The target was plastocyanin from a Gammaproteobacteria bacterium.

Target sequence: MSAFSFLLVPDLAAETVEVEIYKYQYHPKVVQVRVGDTVRWVNRERRQYHSVQLHRDGSDDEPLDSGYLFPQERWEQTFTQLGRYSYLCGPHPDMSGRVEVVE

Starting antibody Fv, with heavy (HC) and light (LC) chains each numbered sequentially: VH: QVQLKQSGAELMKPGASVKISCKATGYTFTDYFMEWVKQRPGHGLEWIGEISAKFGILNYNEKFKGKATLTADTSSNTAYMQLSSLTSEDSAVYYCARAPFTYSPEEEDKSMDFWGQGTSVTVSS VL: DIQLTQSPASLSASVGETVTITCRASGNIDDKLAWYQQKQGKSPQLLVYNADSLADGVPSRFSGSGSGTQYSLKINSLQPEDFGNYYCQHDRTRPVTFGGGTKLELK

Co-folded model of the target and the binder:
């Protein structure tokens, strides 16, 4: 019945999940989001700038780069493809995190 | 040996403008913010703002927006603060001080670890 | 804005005594607190940063402590050169603010 098909495809509200950048770490280090969700990185340092250089694992797609995020600046990405996305801070490459995009 | 040398004392008339210099030696000027601090007798210390010459970052205390203008010249390793529309409330000693960018997670954020000698500004009545 | 309330405003002590100065923040500053000494006619000098880290060249009789909104500077066995003014300062958020100061005088 058409009502059952209607119930199987819920129009899930897109969510925004925040990742804080503080003390040279991403908090949380790993986030799981659904296709259509947005991740927002916010720099909460006093003076230090950071960045997010984001790549979809196993993909030939061009990496995304936030550029420098100075204190109180933010960067958002809406994820439309399933997969694991690894990222690091360009200026501080030992800082890393991950976005896992699922159904 | 880190040194911040400020320009000399200023005696000013109300309504004038004054520009204070802070010349940095003994370190890489562009690796630090330059902070500016006001001290009036009996009023303690007030933060005016900061500048990073490397990135052109300017952050002002809201109280001093429109009063203070911060600039920097990387060719001479000199930071400047201009005070406009002077009143008796602007009579104070003004300090520059450096504050580091924290280079790595192993380095702790030191606060204002080196200060200039101060510049006295006196605004006549 | 985060305000710092420093206590006491004035303190008299003898050489050899131990004194404690306190600094209370109106909001959590996550250990982003510094202490400065200022002698008359001189610039402030950094004593402590990050609440409990001693700046280079500062004698070990100085120590900082605290967390959250409550911080202290302790000076063990006061020496003649320790008399002067002391200021706390937070550096957690803009604007940077200072405590009102503590004048430490020889009794």
């Amino acid at each position: 019945m058409s009502a059952f098909s209607f119930l199987l495809v819920p129009d899930l509200a897109a969510e925004t999940v925040e990742v804080e950048i503080y003390k040279y770490q991403y908090h949380p280090k790993v986030v799981q989001v659904r296709v259509g969700d947005t991740v927002r990185w916010v720099n909460r340092e006093r003076r230090q700038y950071h960045s997010v250089q984001l790549h979809r694992d196993g993909s030939d797609d061009e990496p995304l780069d936030s550029g420098y995020l100075f204190p109180q600046e933010r960067w958002e990405q809406t994820f439309t493809q399933l997969g694991r996305y690894s990222y690091l801070c360009g200026p501080h490459p030992d800082m890393s995190g991950r976005v896992e995009v699922v159904e | 040996q880190v040194q911040l040398k400020q320009s000399g004392a200023e005696l000013m008339k109300p309504g004038a403008s004054v520009k204070i210099s802070c010349k940095a030696t003994g370190y890489t000027f562009t690796d630090y913010f330059m902070e500016w601090v006001k001290q009036r007798p009996g009023h303690g210390l007030e933060w005016i703002g900061e500048i990073s010459a490397k990135f052109g970052i300017l952050n002002y205390n809201e109280k001093f927006k429109g009063k203070a203008t911060l600039t920097a010249d990387t060719s001479s390793n000199t930071a400047y603060m201009q005070l406009s529309s002077l009143t008796s409330e602007d009579s104070a000693v003004y300090y520059c001080a450096r504050a580091p960018f924290t280079y790595s997670p192993e380095e702790e954020d030191k606060s204002m670890d080196f200060w200039g000698q101060g510049t006295s500004v006196t605004v006549s009545s | 804005d985060i305000q710092l309330t420093q206590s006491p405003a004035s303190l008299s002590a003898s050489v050899g005594e131990t004194v404690t100065i306190t600094c209370r923040a109106s909001g959590n500053i996550d250990d982003k607190l510094a202490w400065y000494q200022q002698k008359q006619g001189k610039s402030p000098q950094l004593l402590v940063y990050n609440a409990d880290s001693l700046a280079d060249g500062v004698p070990s009789r100085f120590s900082g402590s605290g967390s959250g909104t409550q911080y202290s500077l302790k000076i063990n066995s006061l020496q003649p050169e320790d008399f002067g003014n002391y200021y706390c300062q937070h550096d957690r958020t803009r604007p940077v603010t200072f405590g009102g100061g503590t004048k430490l005088e020889l009794k």

All structures and binding outcomes described here were computed, and none was measured in an assay.

## Step 1: HC 102 and 105

Two CDR-H3 substitutions were made, T to W at position 102 and P to L at position 105. Both original residues packed against target Y24, and the T102 backbone hydrogen-bonded to target Y24 and Q48. According to the prediction, the pair made the binder far worse at holding the target. No reliable binding geometry emerged. Added bulk or altered loop shape may have been responsible, but neither substitution could be singled out.

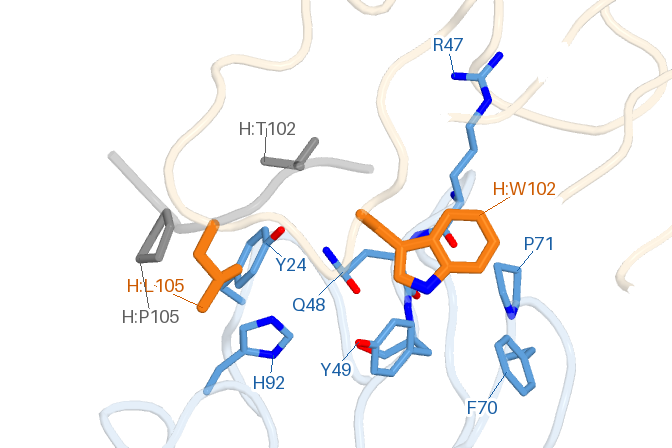
HC T102W and P105L laid onto the earlier pose near target Y24, Q48 and Y49, with old side chains gray, new ones orange and target residues blue. Throughout, dashed lines are the polar contacts of just the one model drawn; a bond that most other predictions lack is treated as absent in the text.

## Step 2: HC 101

The substitution was F to Y at position 101 in CDR-H3, where the ring lay against target Y49. Judged against the running best, it greatly diminished predicted binding. The variant could not be placed with confidence, suggesting that the site lacked room or a polar partner for the added hydroxyl.

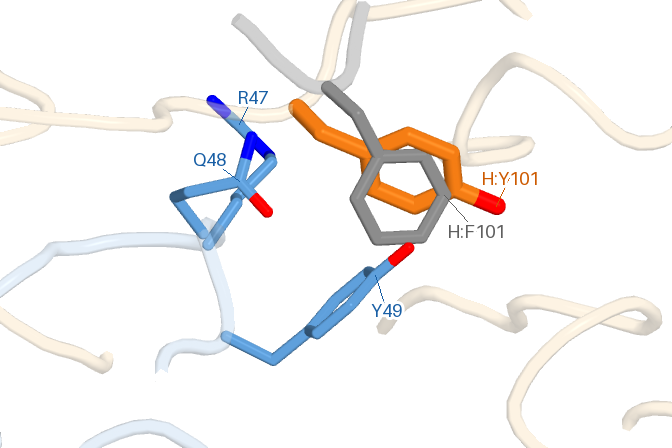
HC F101Y laid onto the earlier pose, with target R47, Q48 and Y49.

## Step 3: HC 99

A to E at position 99 replaced a CDR-H3 methyl group that touched target R47. With this substitution, the binder likely ranked far below the running best. Its placement was uncertain. Although glutamate complements arginine, it may have crowded a site where HC E35, HC E50 and LC D91 already paired with R47.

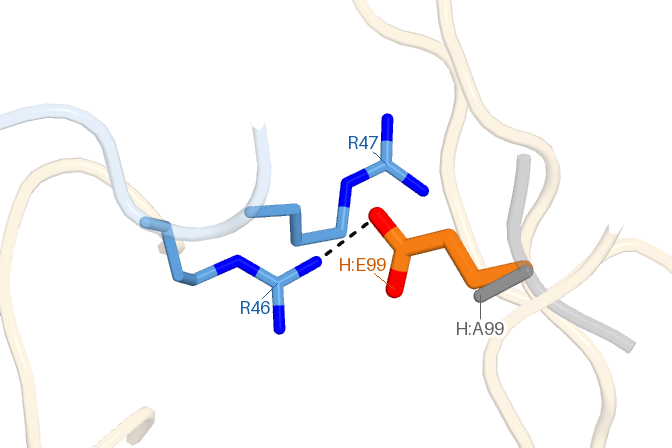
HC A99E with target R46 and R47.

## Step 4: HC 52

S to F at position 52 altered a CDR-H2 residue with no persistent target contact. The takeaway was that predicted binding improved, and this variant became the running best.

F52 made no persistent contact either. However, HC F101 gained packing against target Q48 and F70, and the HC P100 backbone bonded to target R47. Losses included the HC E50 salt bridge to R47 and HC F55 packing on target Y68. The ring may have acted indirectly by settling neighboring loops.

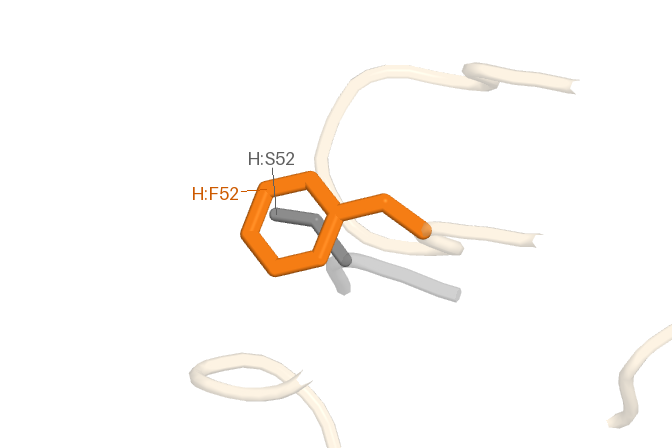
HC S52F, with no target residue close enough to be drawn.

## Step 5: HC 103

The substitution was Y to F at position 103 in CDR-H3. The tyrosine packed against target Y49 and bonded through its backbone to target H92. In silico, the change sharply lowered affinity. Phenylalanine kept both contacts, while the more distant bond from LC R94 to target Q72 disappeared. The hydroxyl apparently mattered, though the contacts did not show why.

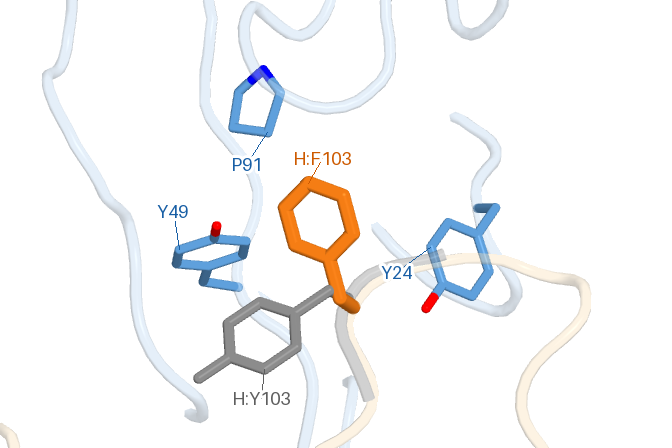
HC Y103F with target Y24, Y49 and P91.

## Step 6: LC 91

D to R at position 91 reversed the charge of a CDR-L3 residue that formed salt bridges with target R46 and R47. The bottom line was much poorer predicted binding. No dependable complex was obtained, probably because a longer, positive side chain now faced both arginines.

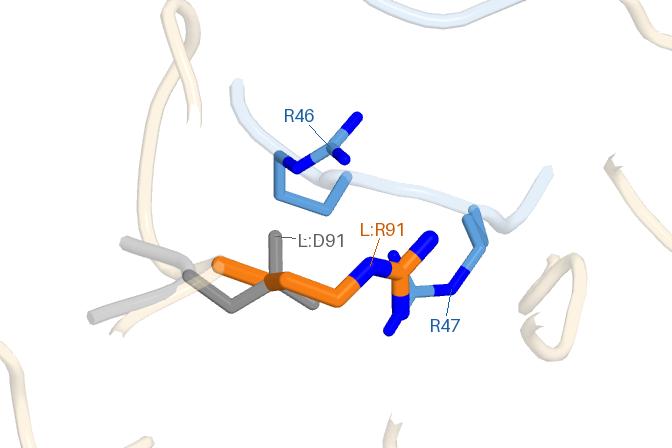
LC D91R laid onto the earlier pose, with target R46 and R47.

## Step 7: LC 32

K to Y at position 32 replaced a CDR-L1 lysine that only grazed target Y22 and K23. According to the prediction, the binder became better at holding the target, and the substitution was carried forward.

Y32 packed against target K23 and R46. HC N59 gained a hydrogen bond to target Q72 and HC F55 regained target Y68, although salt bridges from HC E50, LC D30 and LC R92 were lost. A neutral ring plausibly suited this basic patch because it could lie along the long side chains without repelling them.

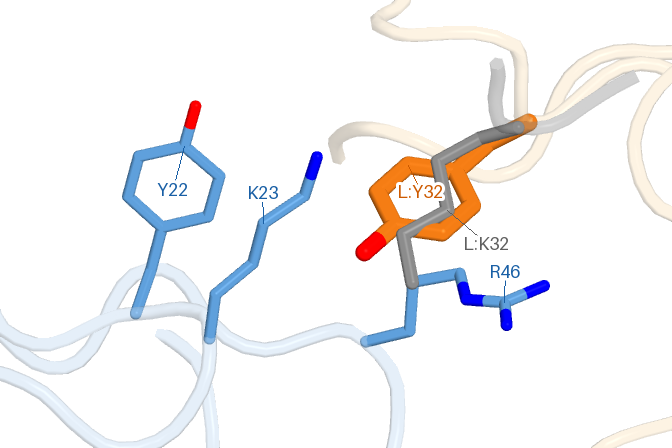
LC K32Y with target Y22, K23 and R46.

## Step 8: LC 92

The substitution was R to I at position 92 in CDR-L3. The arginine rested on target Y22 and hydrogen-bonded to the backbone of target R44. Judged against the running best, predicted binding was greatly diminished. I92 merely brushed target P71 and Q72, and HC contacts with target Y49, Q72 and H92 were lost. Isoleucine probably lacked the reach and hydrogen-bond donors to anchor this edge.

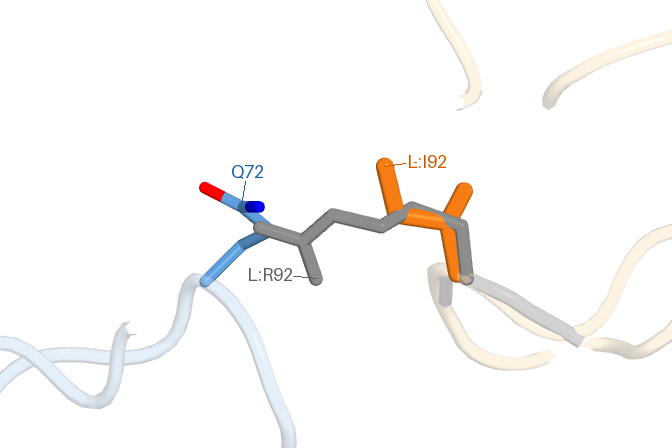
LC R92I with target Q72, the old binder laid onto the new pose.

## Step 9: HC 109 and LC 94

D to T at HC position 109 (CDR-H3) was combined with R to V at LC position 94 (CDR-L3). D109 formed salt bridges with target R46 and R47. R94 bonded to the R46 backbone and packed on target Q72, but lay near the like charge of R47. With both substitutions, the binder likely ranked alongside the running best, which was retained.

T109 packed on R47 and V94 on R46. HC E35 and E50 picked up salt bridges to the arginine pair, while CDR-H2 contacts with target Y68, F70 and Q72 were lost. The replacement bridges and reduced repulsion may have offset the losses.

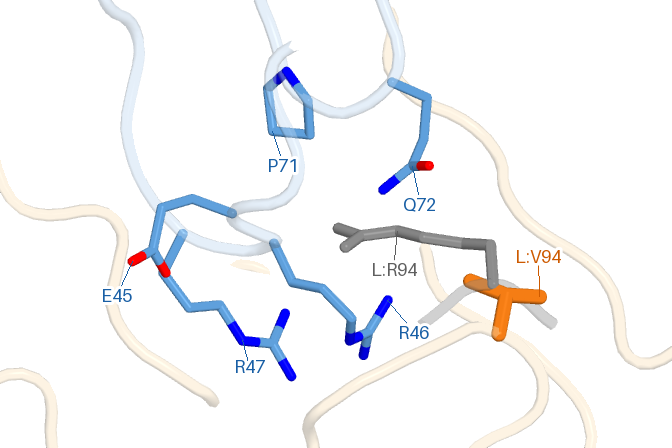
LC R94V with target R46, R47, P71 and Q72.

## Step 10: HC 103

Y to M at position 103 replaced the ring lying against target Y49, at a residue whose backbone bonded to target H92. The takeaway was that predicted binding deteriorated severely. Methionine preserved both contacts, while HC F55 lost target Y68. As with phenylalanine, the contacts explained little, but both results suggested that a hydrophobic side chain alone could not replace tyrosine.

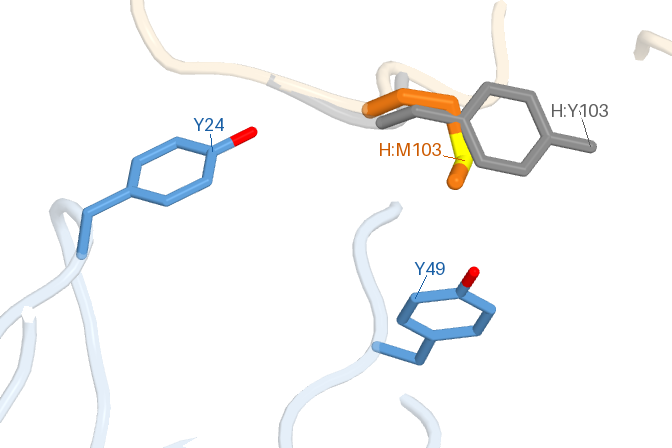
HC Y103M with target Y24 and Y49.

## Step 11: HC 111 and LC 96

S to G at HC position 111 (CDR-H3) was paired with V to F at LC position 96 (CDR-L3). S111 grazed target R47, and V96 had no lasting target contact. In silico, the pair raised affinity, and both were carried forward.

Each new residue touched R47 only lightly. Elsewhere, HC F52 reached target F70, LC Y32 packed on target Y22 and LC R92 hydrogen-bonded to Y22, while HC P100 lost its bond to R47. The benefit may have come from repositioned loops and could not be assigned to either substitution.

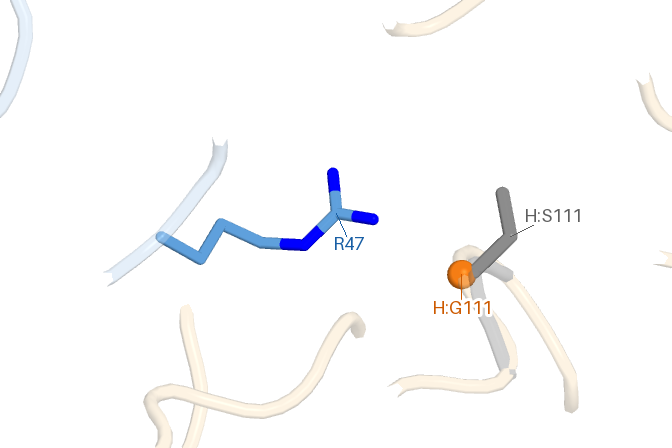
HC S111G with target R47.

## Step 12: HC 52

The substitution was F to V at position 52, whose ring now packed against target F70. The bottom line was poorer predicted binding. Valine made no sustained contact, and HC F101 lost target Q48. As with the original serine, a small side chain seemed unable to provide the ring's reach or its support for neighbors.

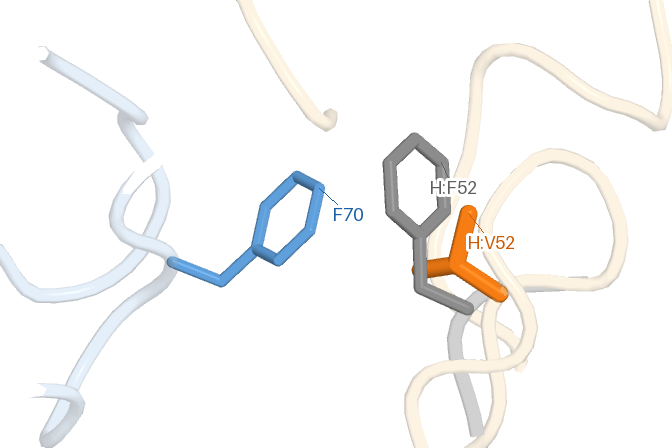
HC F52V with target F70.

## Step 13: HC 33 and 109

F to L at position 33 (CDR-H1) was combined with D to Y at position 109. F33 packed on target R47, and D109 paired with target R46 and R47. According to the prediction, the binder became far worse at holding the target.

The pose shifted, leaving L33 skimming target Y49 and Y109 against R47, and contacts with target Y22 and F70 were lost. Loss of the D109 charge had been tolerated in step 9, so removal of the F33 ring or the bulk of Y109 may have contributed.

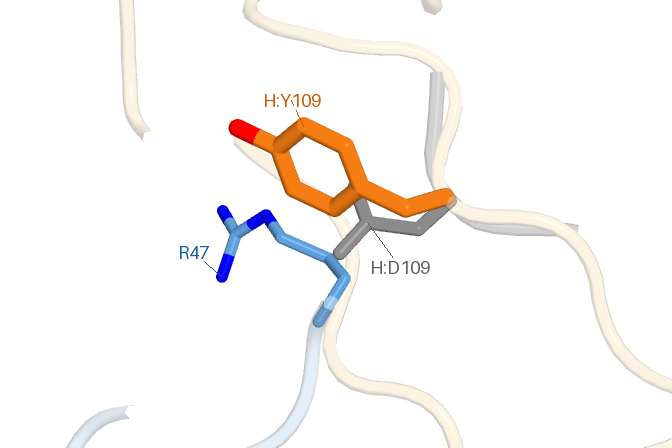
HC D109Y with target R47, the old binder laid onto the new pose.

## Step 14: LC 94

R to I at position 94 removed an arginine that bonded to the target R46 backbone and packed on target P71 and Q72, close to the positive charge of target R47. Judged against the running best, predicted binding fell steeply. I94 had no stable contact, and CDR-H2 contacts with target Y68, F70 and Q72 were lost. Arginine's contacts apparently outweighed its repulsion here. Valine had been tolerated, but in an earlier design and together with HC D109T.

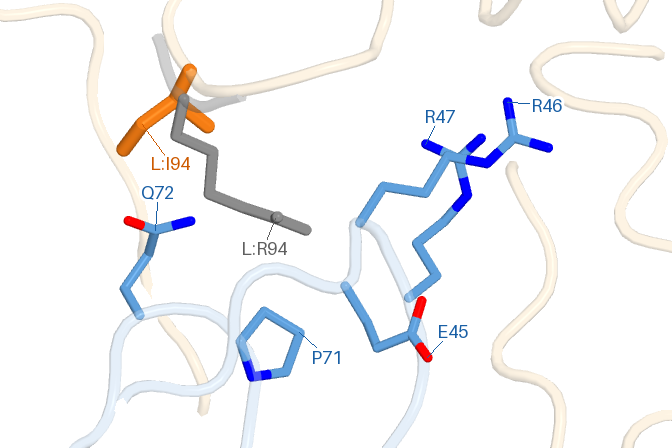
LC R94I with target R46, R47, P71 and Q72.

## Step 15: HC 105 and LC 30

P to L at HC position 105 accompanied D to S at LC position 30 (CDR-L1). P105 packed on target Y24, while D30 hydrogen-bonded to target Y22 and formed a salt bridge with target K23. With this pair, the binder likely ranked below the running best.

L105 kept the Y24 packing and added a backbone bond to it, but S30 scarcely reached K23. CDR-H2 also lost packing on target Y49, Y68 and F70. The missing carboxylate was a plausible cause, though neither substitution was tested alone.

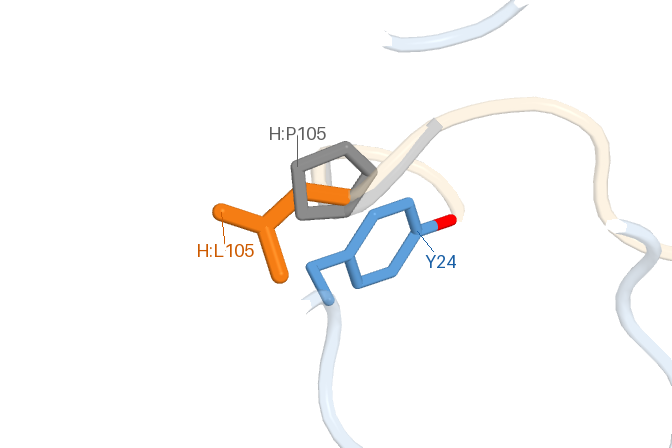
HC P105L with target Y24.

## Final design and target preferences

The best design came from step 11 and carried HC S52F and S111G with LC K32Y and V96F. It was predicted to bind far better than the starting Fv, with a confidently modelled interface.

Final sequence: VH: QVQLKQSGAELMKPGASVKISCKATGYTFTDYFMEWVKQRPGHGLEWIGEIFAKFGILNYNEKFKGKATLTADTSSNTAYMQLSSLTSEDSAVYYCARAPFTYSPEEEDKGMDFWGQGTSVTVSS VL: DIQLTQSPASLSASVGETVTITCRASGNIDDYLAWYQQKQGKSPQLLVYNADSLADGVPSRFSGSGSGTQYSLKINSLQPEDFGNYYCQHDRTRPFTFGGGTKLELK

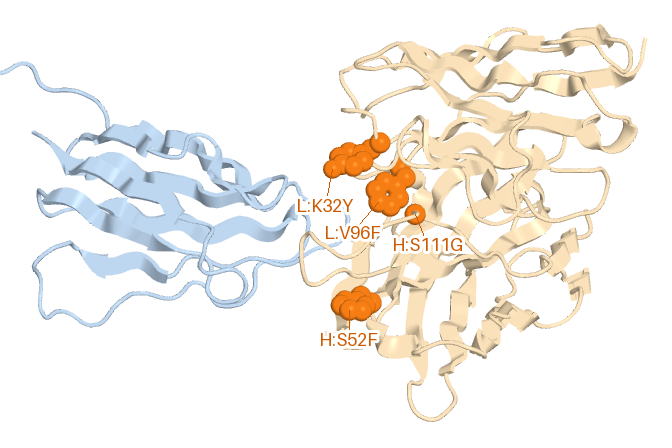
The final complex, with the target pale blue, the binder pale orange and side chains differing from the start as orange spheres.

The predictions favored surrounding target R46 and R47 with acids and rings: LC D91, HC D109, HC F33 and LC Y32. HC D109 appeared replaceable in one combination. Beside R47, they favored a small HC A99 and, as a pair, HC G111 with LC F96.

Against target Y49, Y68 and F70, they favored aromatic packing from HC F52, F55, F101 and Y103, with phenylalanine preferred at 101 and tyrosine at 103. At the edges, they favored LC D30 facing target Y22 and K23, and long hydrogen-bond donors at LC 92 and 94 that reached the target backbone.

The predictions argued against positive residues at LC 32 or 91, glutamate at HC 99, small side chains at HC 52, isoleucine at LC 92 or 94, and enlarging HC 102 and 105 together.